Client: Which surface of bacterial guanylate kinase does my 78-residue minibinder cover?

Target: MKKSQPYKTEGTLFVISAPSGAGKSTLCRELLRKVLRIKLSVSYTTRPPRRGEINDVHYTFVSREKFKSMIDRGEFAEWAVVHGNLYGTSLKRLKKLNKEGYDIILDVDVQGAGQLRKTCTNAVYVFVLPPSMKVLKKRLMDRNTEETDKIKQRLDRARDEIAAYKDYDYIIVNDKLEKAYRELESVIVSTRLETKNADRQMIKSLLK

Starting binder: MERPVTPEEREVYRRLFRSEFNGEPTNVDLEGEVIEYIEDLWDEADDPSASPGERARARALLEKAERALAELARLRAQ

This is the structural model for those sequences.
């Protein structure tokens, strides 16, 4: 059986985590729409497809048995259990996207980010925060789906997730979408401008 | 295109959440809250630890929330 190897990418992995209610989904959607040469990695999951989801577009839907065999073969850069189902990021897919010239967005929780820090060397970690716990609580209450005990549980879980912030390279507070988007775009653009990402052939041409 | 919400869009939000959106939202802010709600409802509907009644309630609310999102999309296209 093959063991997982440390993964190196030519492009950059932008690993984005957030507590529930921070607006990560809308922020990532704006980013993917507006920024060139960046793509979301399509995750594997064991949950059933939902209405309107298309296999290999939104997720790759697999059985628990298939997912576990992929774990045993070391095919995931990270994987986690989320609401009773397995989710994972494929190493093969990351390599394919990088070979096609893309930087990659990974939408993963704090546990998955922890795994990626051990398995991937060219990654930038961004944590998206709500502007306050008061705002987060109001969003949960407005949704009319939760009683007091469930809201407390979700807020406690959010605090646990936020406590991981020290492990991230960048913090973005999502109060206004336009500002948060510009900050996230700035992280991406500044990363692309790092010397290690420069066009070496063009520079060699200038040097003779 | 991101712009301030119309009174019609505010009413769609108010009907869904029975609450006002704080401040001066844009159409993208409003749609974003509805999208986040739909994701929460799907997670509850697919949660094996939730009761059958809780899952059924989540599915009923999904129908309402998806209609609200479709209406916001229709109003945006005007």
């Amino acid at each position: 059986m093959k063991k997982s190897q440390p993964y190196k990418t030519e492009g950059t992995l932008f690993v984005i985590s957030a507590p529930s209610g921070a607006g990560k989904s809308t922020l990532c959607r704006e980013l993917l729409r507006k920024v060139l040469r960046i793509k979301l990695s399509v995750s594997y999951t064991t949950r059933p497809p939902r209405r309107g989801e298309i296999n290999d577009v939104h997720y790759t839907f697999v059985s628990r048995e298939k997912f576990k065999s992929m774990i045993d073969r070391g095919e995931f850069a990270e994987w986690a259990v989320v609401h009773g189902n397995l989710y994972g990021t494929s190493l093969k897919r990351l390599k394919k996207l990088n070979k096609e010239g893309y930087d990659i967005i990974l939408d993963v929780d704090v546990q998955g980010a922890g795994q990626l820090r051990k398995t991937c060397t060219n990654a930038v970690y961004v944590f998206v925060l709500p502007p306050s716990m008061k705002v987060l609580k109001k969003r949960l209450m407005d949704r009319n789906t939760e009683e007091t005990d469930k809201i407390k549980q979700r807020l406690d879980r959010a605090r646990d997730e936020i406590a991981a912030y020290k492990d991230y390279d960048y913090i973005i507070v999502n109060d206004k979408l336009e500002k948060a988007y510009r900050e996230l775009e700035s992280v991406i653009v500044s990363t692309r401008l790092e010397t290690k990402n420069a066009d070496r052939q063009m520079i060699k041409s200038l040097l003779k | 295109m991101e712009r301030p919400v119309t009174p019609e869009e505010r009413e769609v939000y108010r009907r869904l959440f029975r609450s006002e959106f704080n401040g001066e939202p844009t159409n993208v802010d409003l749609e974003g809250e509805v999208i986040e709600y739909i994701e929460d409802l799907w997670d509850e509907a697919d949660d094996p630890s939730a009761s059958p009644g809780e899952r059924a309630r989540a599915r009923a609310l999904l129908e309402k929330a998806e209609r609200a999102l479709a209406e916001l999309a229709r109003l945006r296209a005007q």

Consultant: It covers a glycine-containing loop and the neighbouring helices and loops, a surface rich in arginine and lysine. The binder's acidic second helix supplies most of the contacts. All structures and binding outcomes here are computed predictions, not measurements.

Client: What do the binder substitutions F17M and D43P do?

Consultant: That variant is predicted to bind far worse, with no reliable placement on the target. Originally, F17 in the first helix rests against target D142 and R143, while D43 in the second pairs with target R50. Proline removes that charge and may distort the helix, though F17M could also contribute. The starting design remains the incumbent.

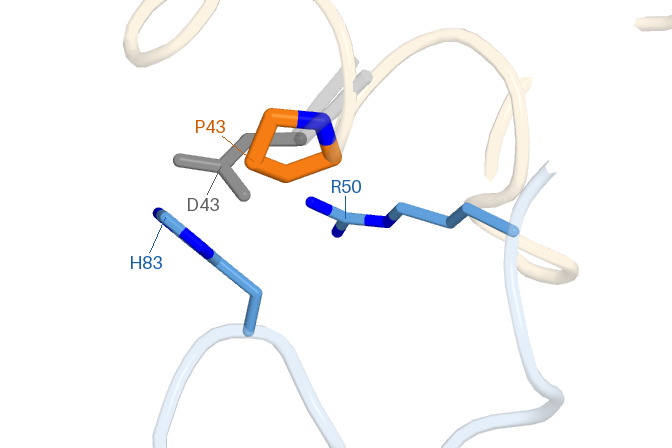
D43P, overlaid on the earlier pose near target R50 and H83, with the old side chain gray, the new one orange and target residues blue. The close-ups each come from a single predicted structure, whose polar contacts are dashed; a bond that most other predictions lack is treated as absent in the text.

Client: What about E2Y with E33R?

Consultant: The modelled interface improves, and this becomes the incumbent. Binder E2, in the opening loop, sits near the similarly negative target E178. Tyrosine instead lies against E178 and hydrogen-bonds to target E30 and K34. That plausibly outweighs the second helix's position 33 losing its salt bridges to target R139 and R143, but neither substitution is tested alone.

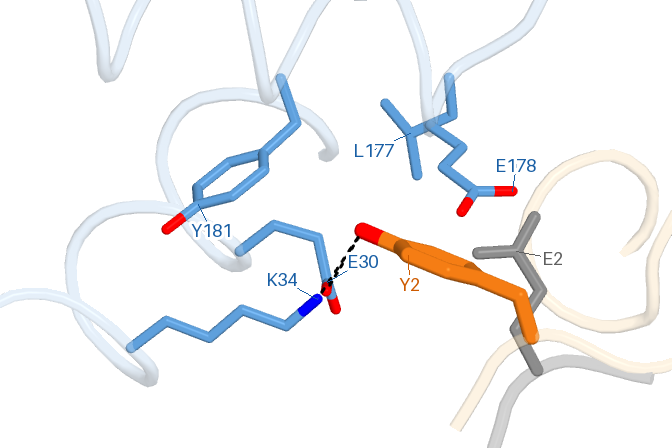
E2Y beside target E30, K34 and E178.

Client: And E36D with W42G?

Consultant: This is predicted to bind better, so both second-helix substitutions carry forward. The shorter D36 keeps the hydrogen bond to target G23's backbone. G42 gives up tryptophan's packing against target R50 and R51 but bonds to R50 through its backbone. Less bulk may help the helix settle.

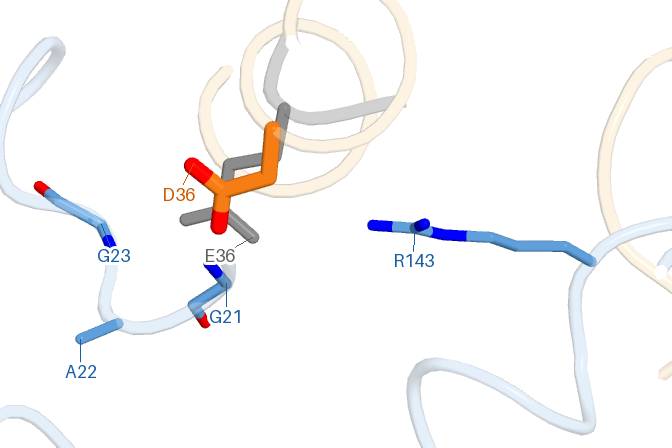
E36D near target G21, A22 and G23.

Client: Suppose we reverse the earlier pair, with Y2E and R33E?

Consultant: The modelled interface deteriorates sharply. Binder E33 regains a salt bridge to target R139, but position 2 loses its hydrogen bonds and again faces target E178 with a like charge. A restored salt bridge evidently need not compensate for other losses. Y2 and R33 stay.

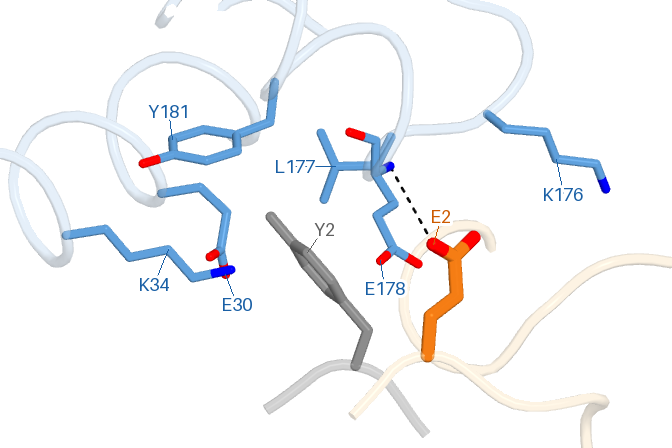
Y2E beside target E30, K34 and E178.

Client: How do V28R and I35R fare?

Consultant: They are predicted to destabilize the complex. In the second helix, V28 touches target L177 and I35 touches target R29. The first arginine loses the leucine contact and approaches the target's own R33, while the second remains against R29. Repulsion between positive charges is a likely cost.

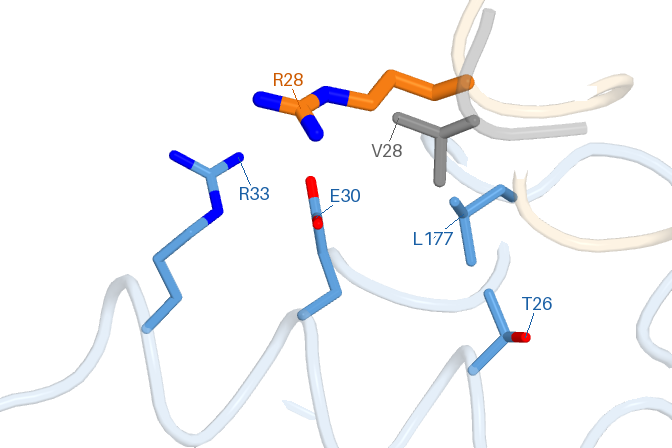
V28R near target R33 and L177.

Client: What happens with D40A and D47L?

Consultant: Predicted binding is worse. Binder D40, in the second helix, hydrogen-bonds to target S20 and forms salt bridges with target R143 and R154; alanine only grazes the surface. Loop position 47 meets target H83 either way, so the missing carboxylate at 40 is the likelier cause.

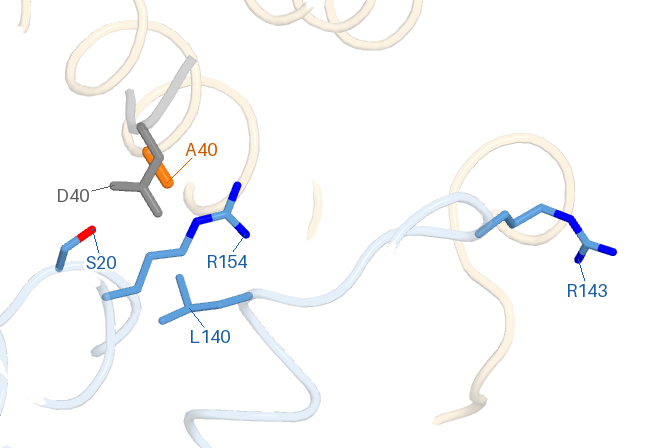
D40A among target S20, R143 and R154.

Client: Y37S together with G42A?

Consultant: The variant is predicted to bind much worse and has no dependable pose. In the incumbent, Y37 leans on target R143 and G42's backbone bonds to target R50. Losing the ring or adding a methyl group could disturb the fit, but I cannot separate the two.

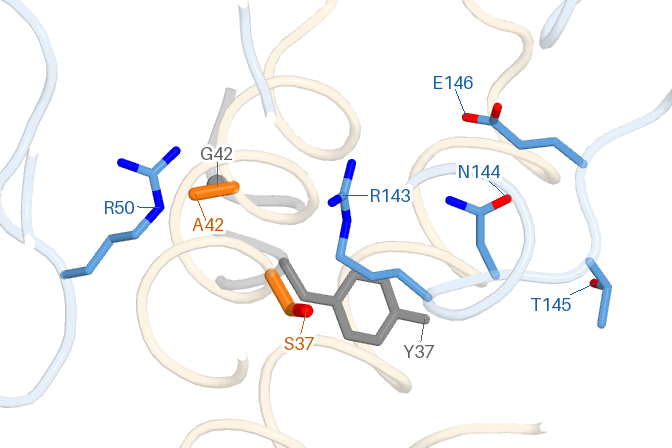
Y37S and G42A with target R50 and R143.

Client: How about F17N and D36H?

Consultant: The modelled interface deteriorates. N17 replaces phenylalanine's packing against target D142 and R143 with a backbone hydrogen bond to R143. H36 bonds to the backbone of target G21 instead of G23, and binder Y37 loses its contact with R143. The new bonds may not repay the lost aromatic packing.

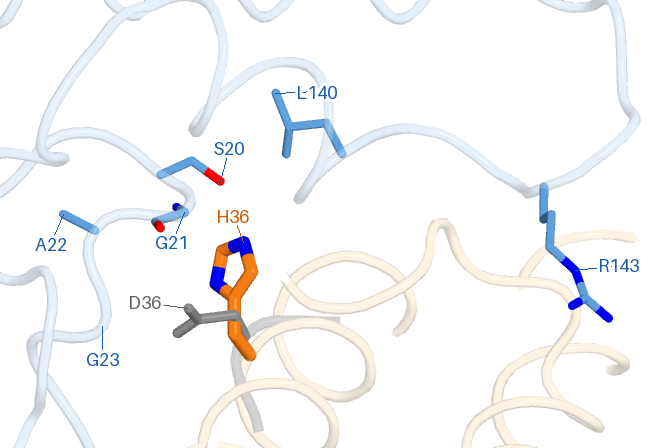
D36H beside target G21 and G23.

Client: What comes of R18E with R33F?

Consultant: They are predicted to destabilize the complex severely, leaving its arrangement uncertain. The incumbent's loop residue R18 bonds to the backbone of target M141, D142 and R143, and its R33 lies against target R139. Glutamate's side chain cannot donate hydrogen bonds as arginine's does, which may matter, as may the new phenylalanine.

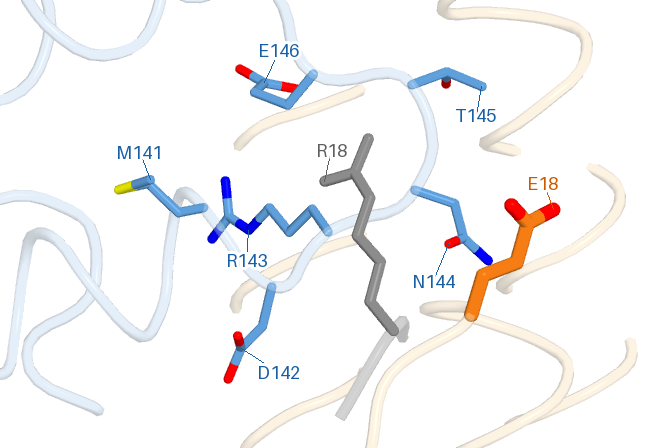
R18E, overlaid on the earlier pose near target M141, D142 and R143.

Client: And D29E with I35V?

Consultant: Predicted binding is essentially unchanged, so the incumbent stays. In the second helix, E29 preserves the hydrogen bond to target L177's backbone, while the smaller V35 only brushes target R29. These conservative changes appear to be tolerated.

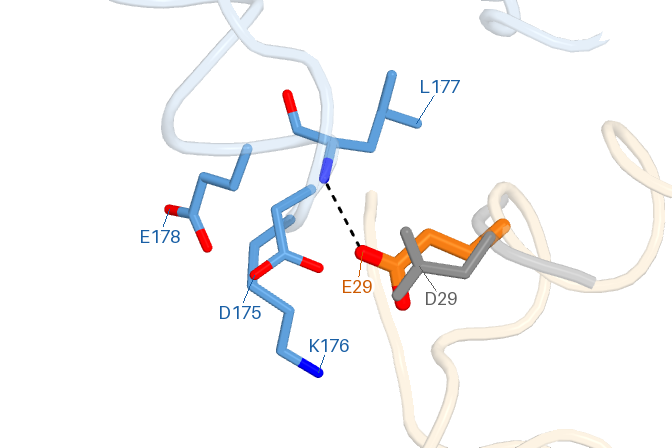
D29E beside target K176 and L177.

Client: What do E39Q and E54T give?

Consultant: A variant predicted to bind worse. Binder position 39, in the second helix, still bonds to target S25, and 54, in the third, still scarcely reaches target K150, so these contacts do not explain it. Removing negative charge near a positive surface might.

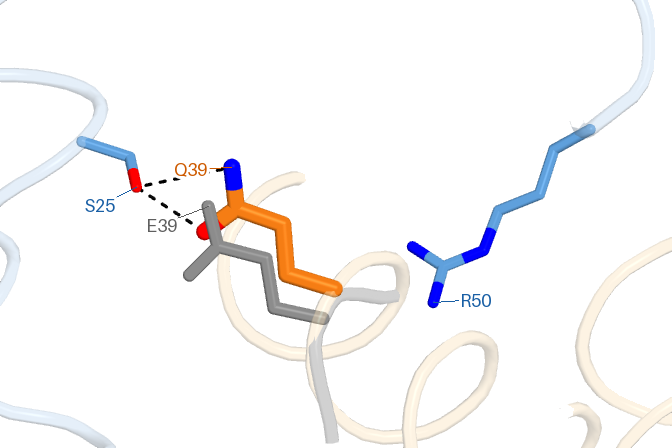
E39Q near target S25 and R50.

Client: Consider D40L with E54R.

Consultant: Here the modelled interface deteriorates greatly. L40 touches target L140 but forfeits aspartate's hydrogen bond and salt bridges, while R54 brings a positive charge near target K150. Both plausibly spoil the charge match.

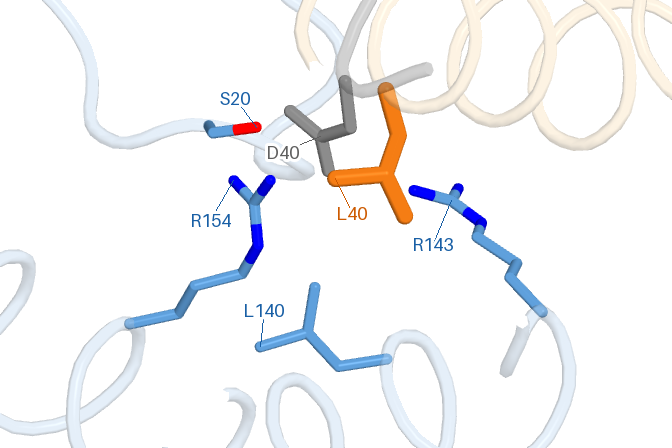
D40L among target L140, R143 and R154.

Client: What of F17E and D36Y?

Consultant: The pair is predicted to destabilize the complex. Y36 gains hydrogen bonds to target S20 and R154 but loses the one to target G23. E17, like asparagine earlier, trades packing for a backbone bond to target R143. New contacts need not be worth as much as those they displace.

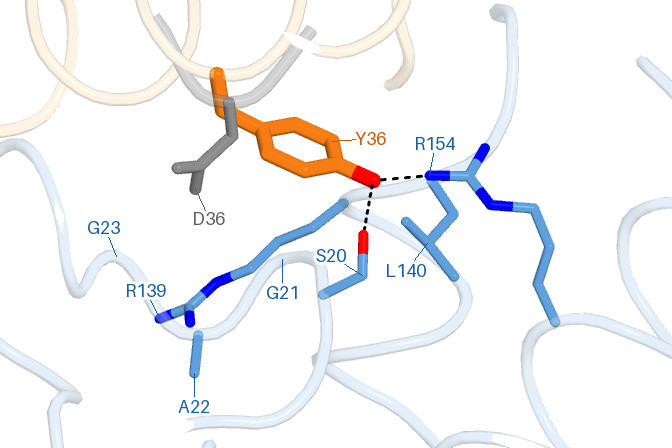
D36Y near target S20, G21 and R154.

Client: And V28A with D40Y?

Consultant: This variant is predicted to bind worse. A28 still touches target L177. Y40 lies against target L140, R143 and R154 without aspartate's salt bridges. Together with the alanine and leucine variants, that suggests packing cannot replace charge at binder position 40.

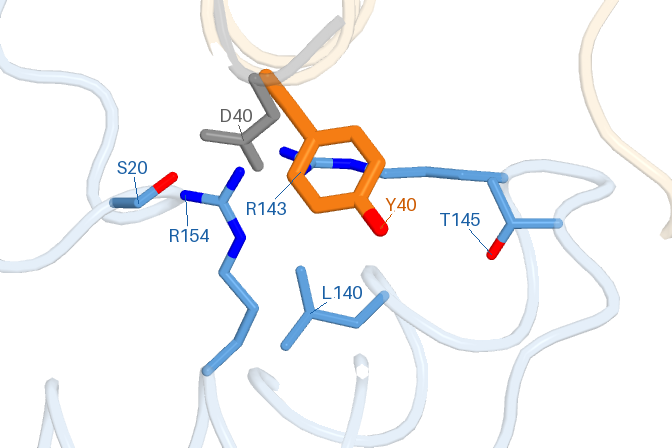
D40Y among target L140, R143 and R154.

Client: How does D29R with I35T do?

Consultant: Predicted binding is far worse, and no trustworthy pose emerges. Binder D29 sits against target K176 and bonds to target L177's backbone, so arginine could introduce repulsion and break that bond. Threonine may also weaken position 35's packing against target R29.

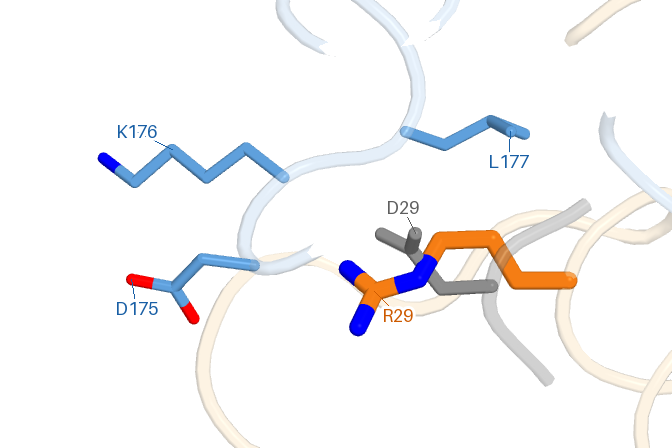
D29R, overlaid on the earlier pose near target K176 and L177.

Client: What about N27Y and G32A?

Consultant: They are predicted to stabilize the complex, and both join the incumbent. G32 hardly reaches target T26, whereas alanine rests against it and generally favors a helix more than glycine does. Position 27, also in the second helix, has no persistent target contact before or after. Alanine offers the clearer explanation, though tyrosine could help indirectly.

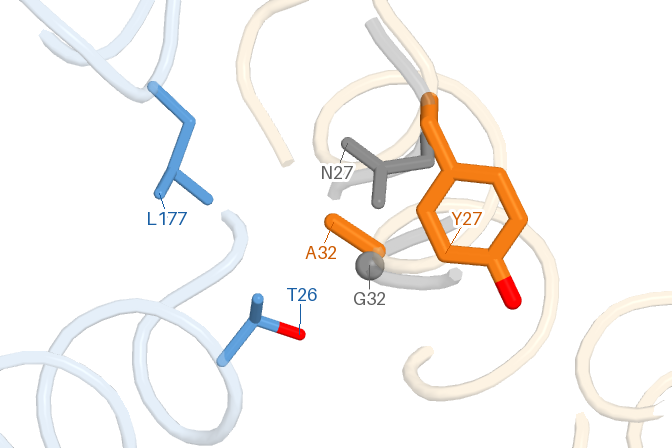
G32A and N27Y with target T26 and L177.

Client: And A32R with E66D?

Consultant: The modelled interface deteriorates markedly. R32 makes hydrogen bonds to target N174 and D175, but binder F17, S19 and D36 lose packing, suggesting that its bulk shifts the binder. In the third helix, the shorter D66 also loses glutamate's salt bridge to target R51.

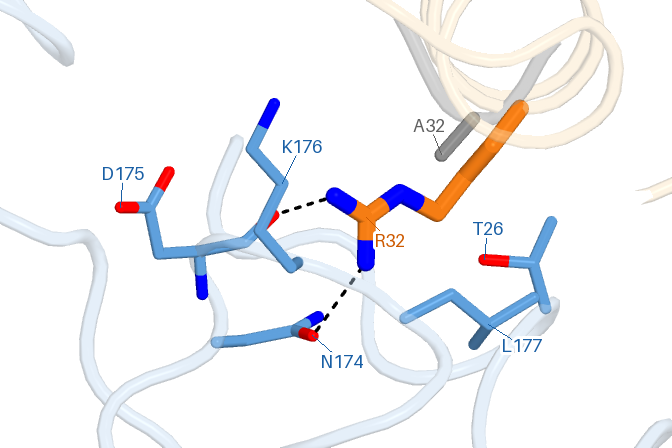
A32R near target T26, N174 and D175.

Client: What happens with P48N and L61Q?

Consultant: That variant is predicted to bind worse. Loop residue P48 sits against target G84, where asparagine makes only glancing contact. L61 in the third helix meets target T145, while glutamine finds no steady partner. These small nonpolar contacts seem useful.

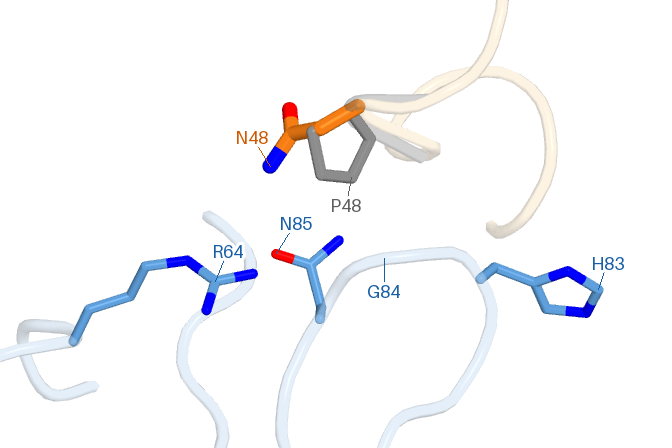
P48N near target H83, G84 and N85.

Client: Which design is best overall?

Consultant: The one carrying E2Y, N27Y, G32A, E33R, E36D and W42G. It is predicted to bind far better than the start, with a confidently modelled interface.

Its sequence: MYRPVTPEEREVYRRLFRSEFNGEPTYVDLEARVIDYIEDLGDEADDPSASPGERARARALLEKAERALAELARLRAQ

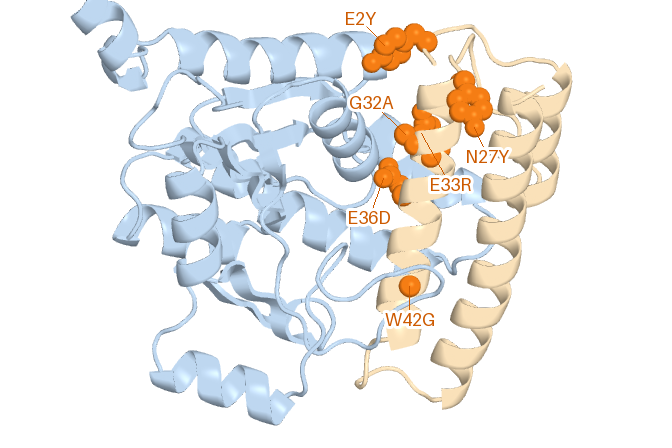
The whole final complex, target pale blue and binder pale orange, with side chains that differ from the start as orange spheres.

Client: So what does this target want from a binder?

Consultant: The predictions favor an acidic helix against the target's basic residues: binder D40 facing R143 and R154, D43 and D46 facing R50, and E44 facing K150, supported by the third helix's E66 facing R51. They also favor compact residues along that helix, namely A32, D36 and G42, and an acid at 29.

Around these, they favor aromatic binder residues, with Y2 by target E30, K34 and E178, and F17 and Y37 on target R143, plus nonpolar contacts from binder V28, P48 and L61. They disfavor removing the charge at 40, proline at 43, and arginine at 28, 29, 32, 35 or 54, although the best design has arginine at 33. Because the substitutions come in pairs, each single-position preference remains an inference.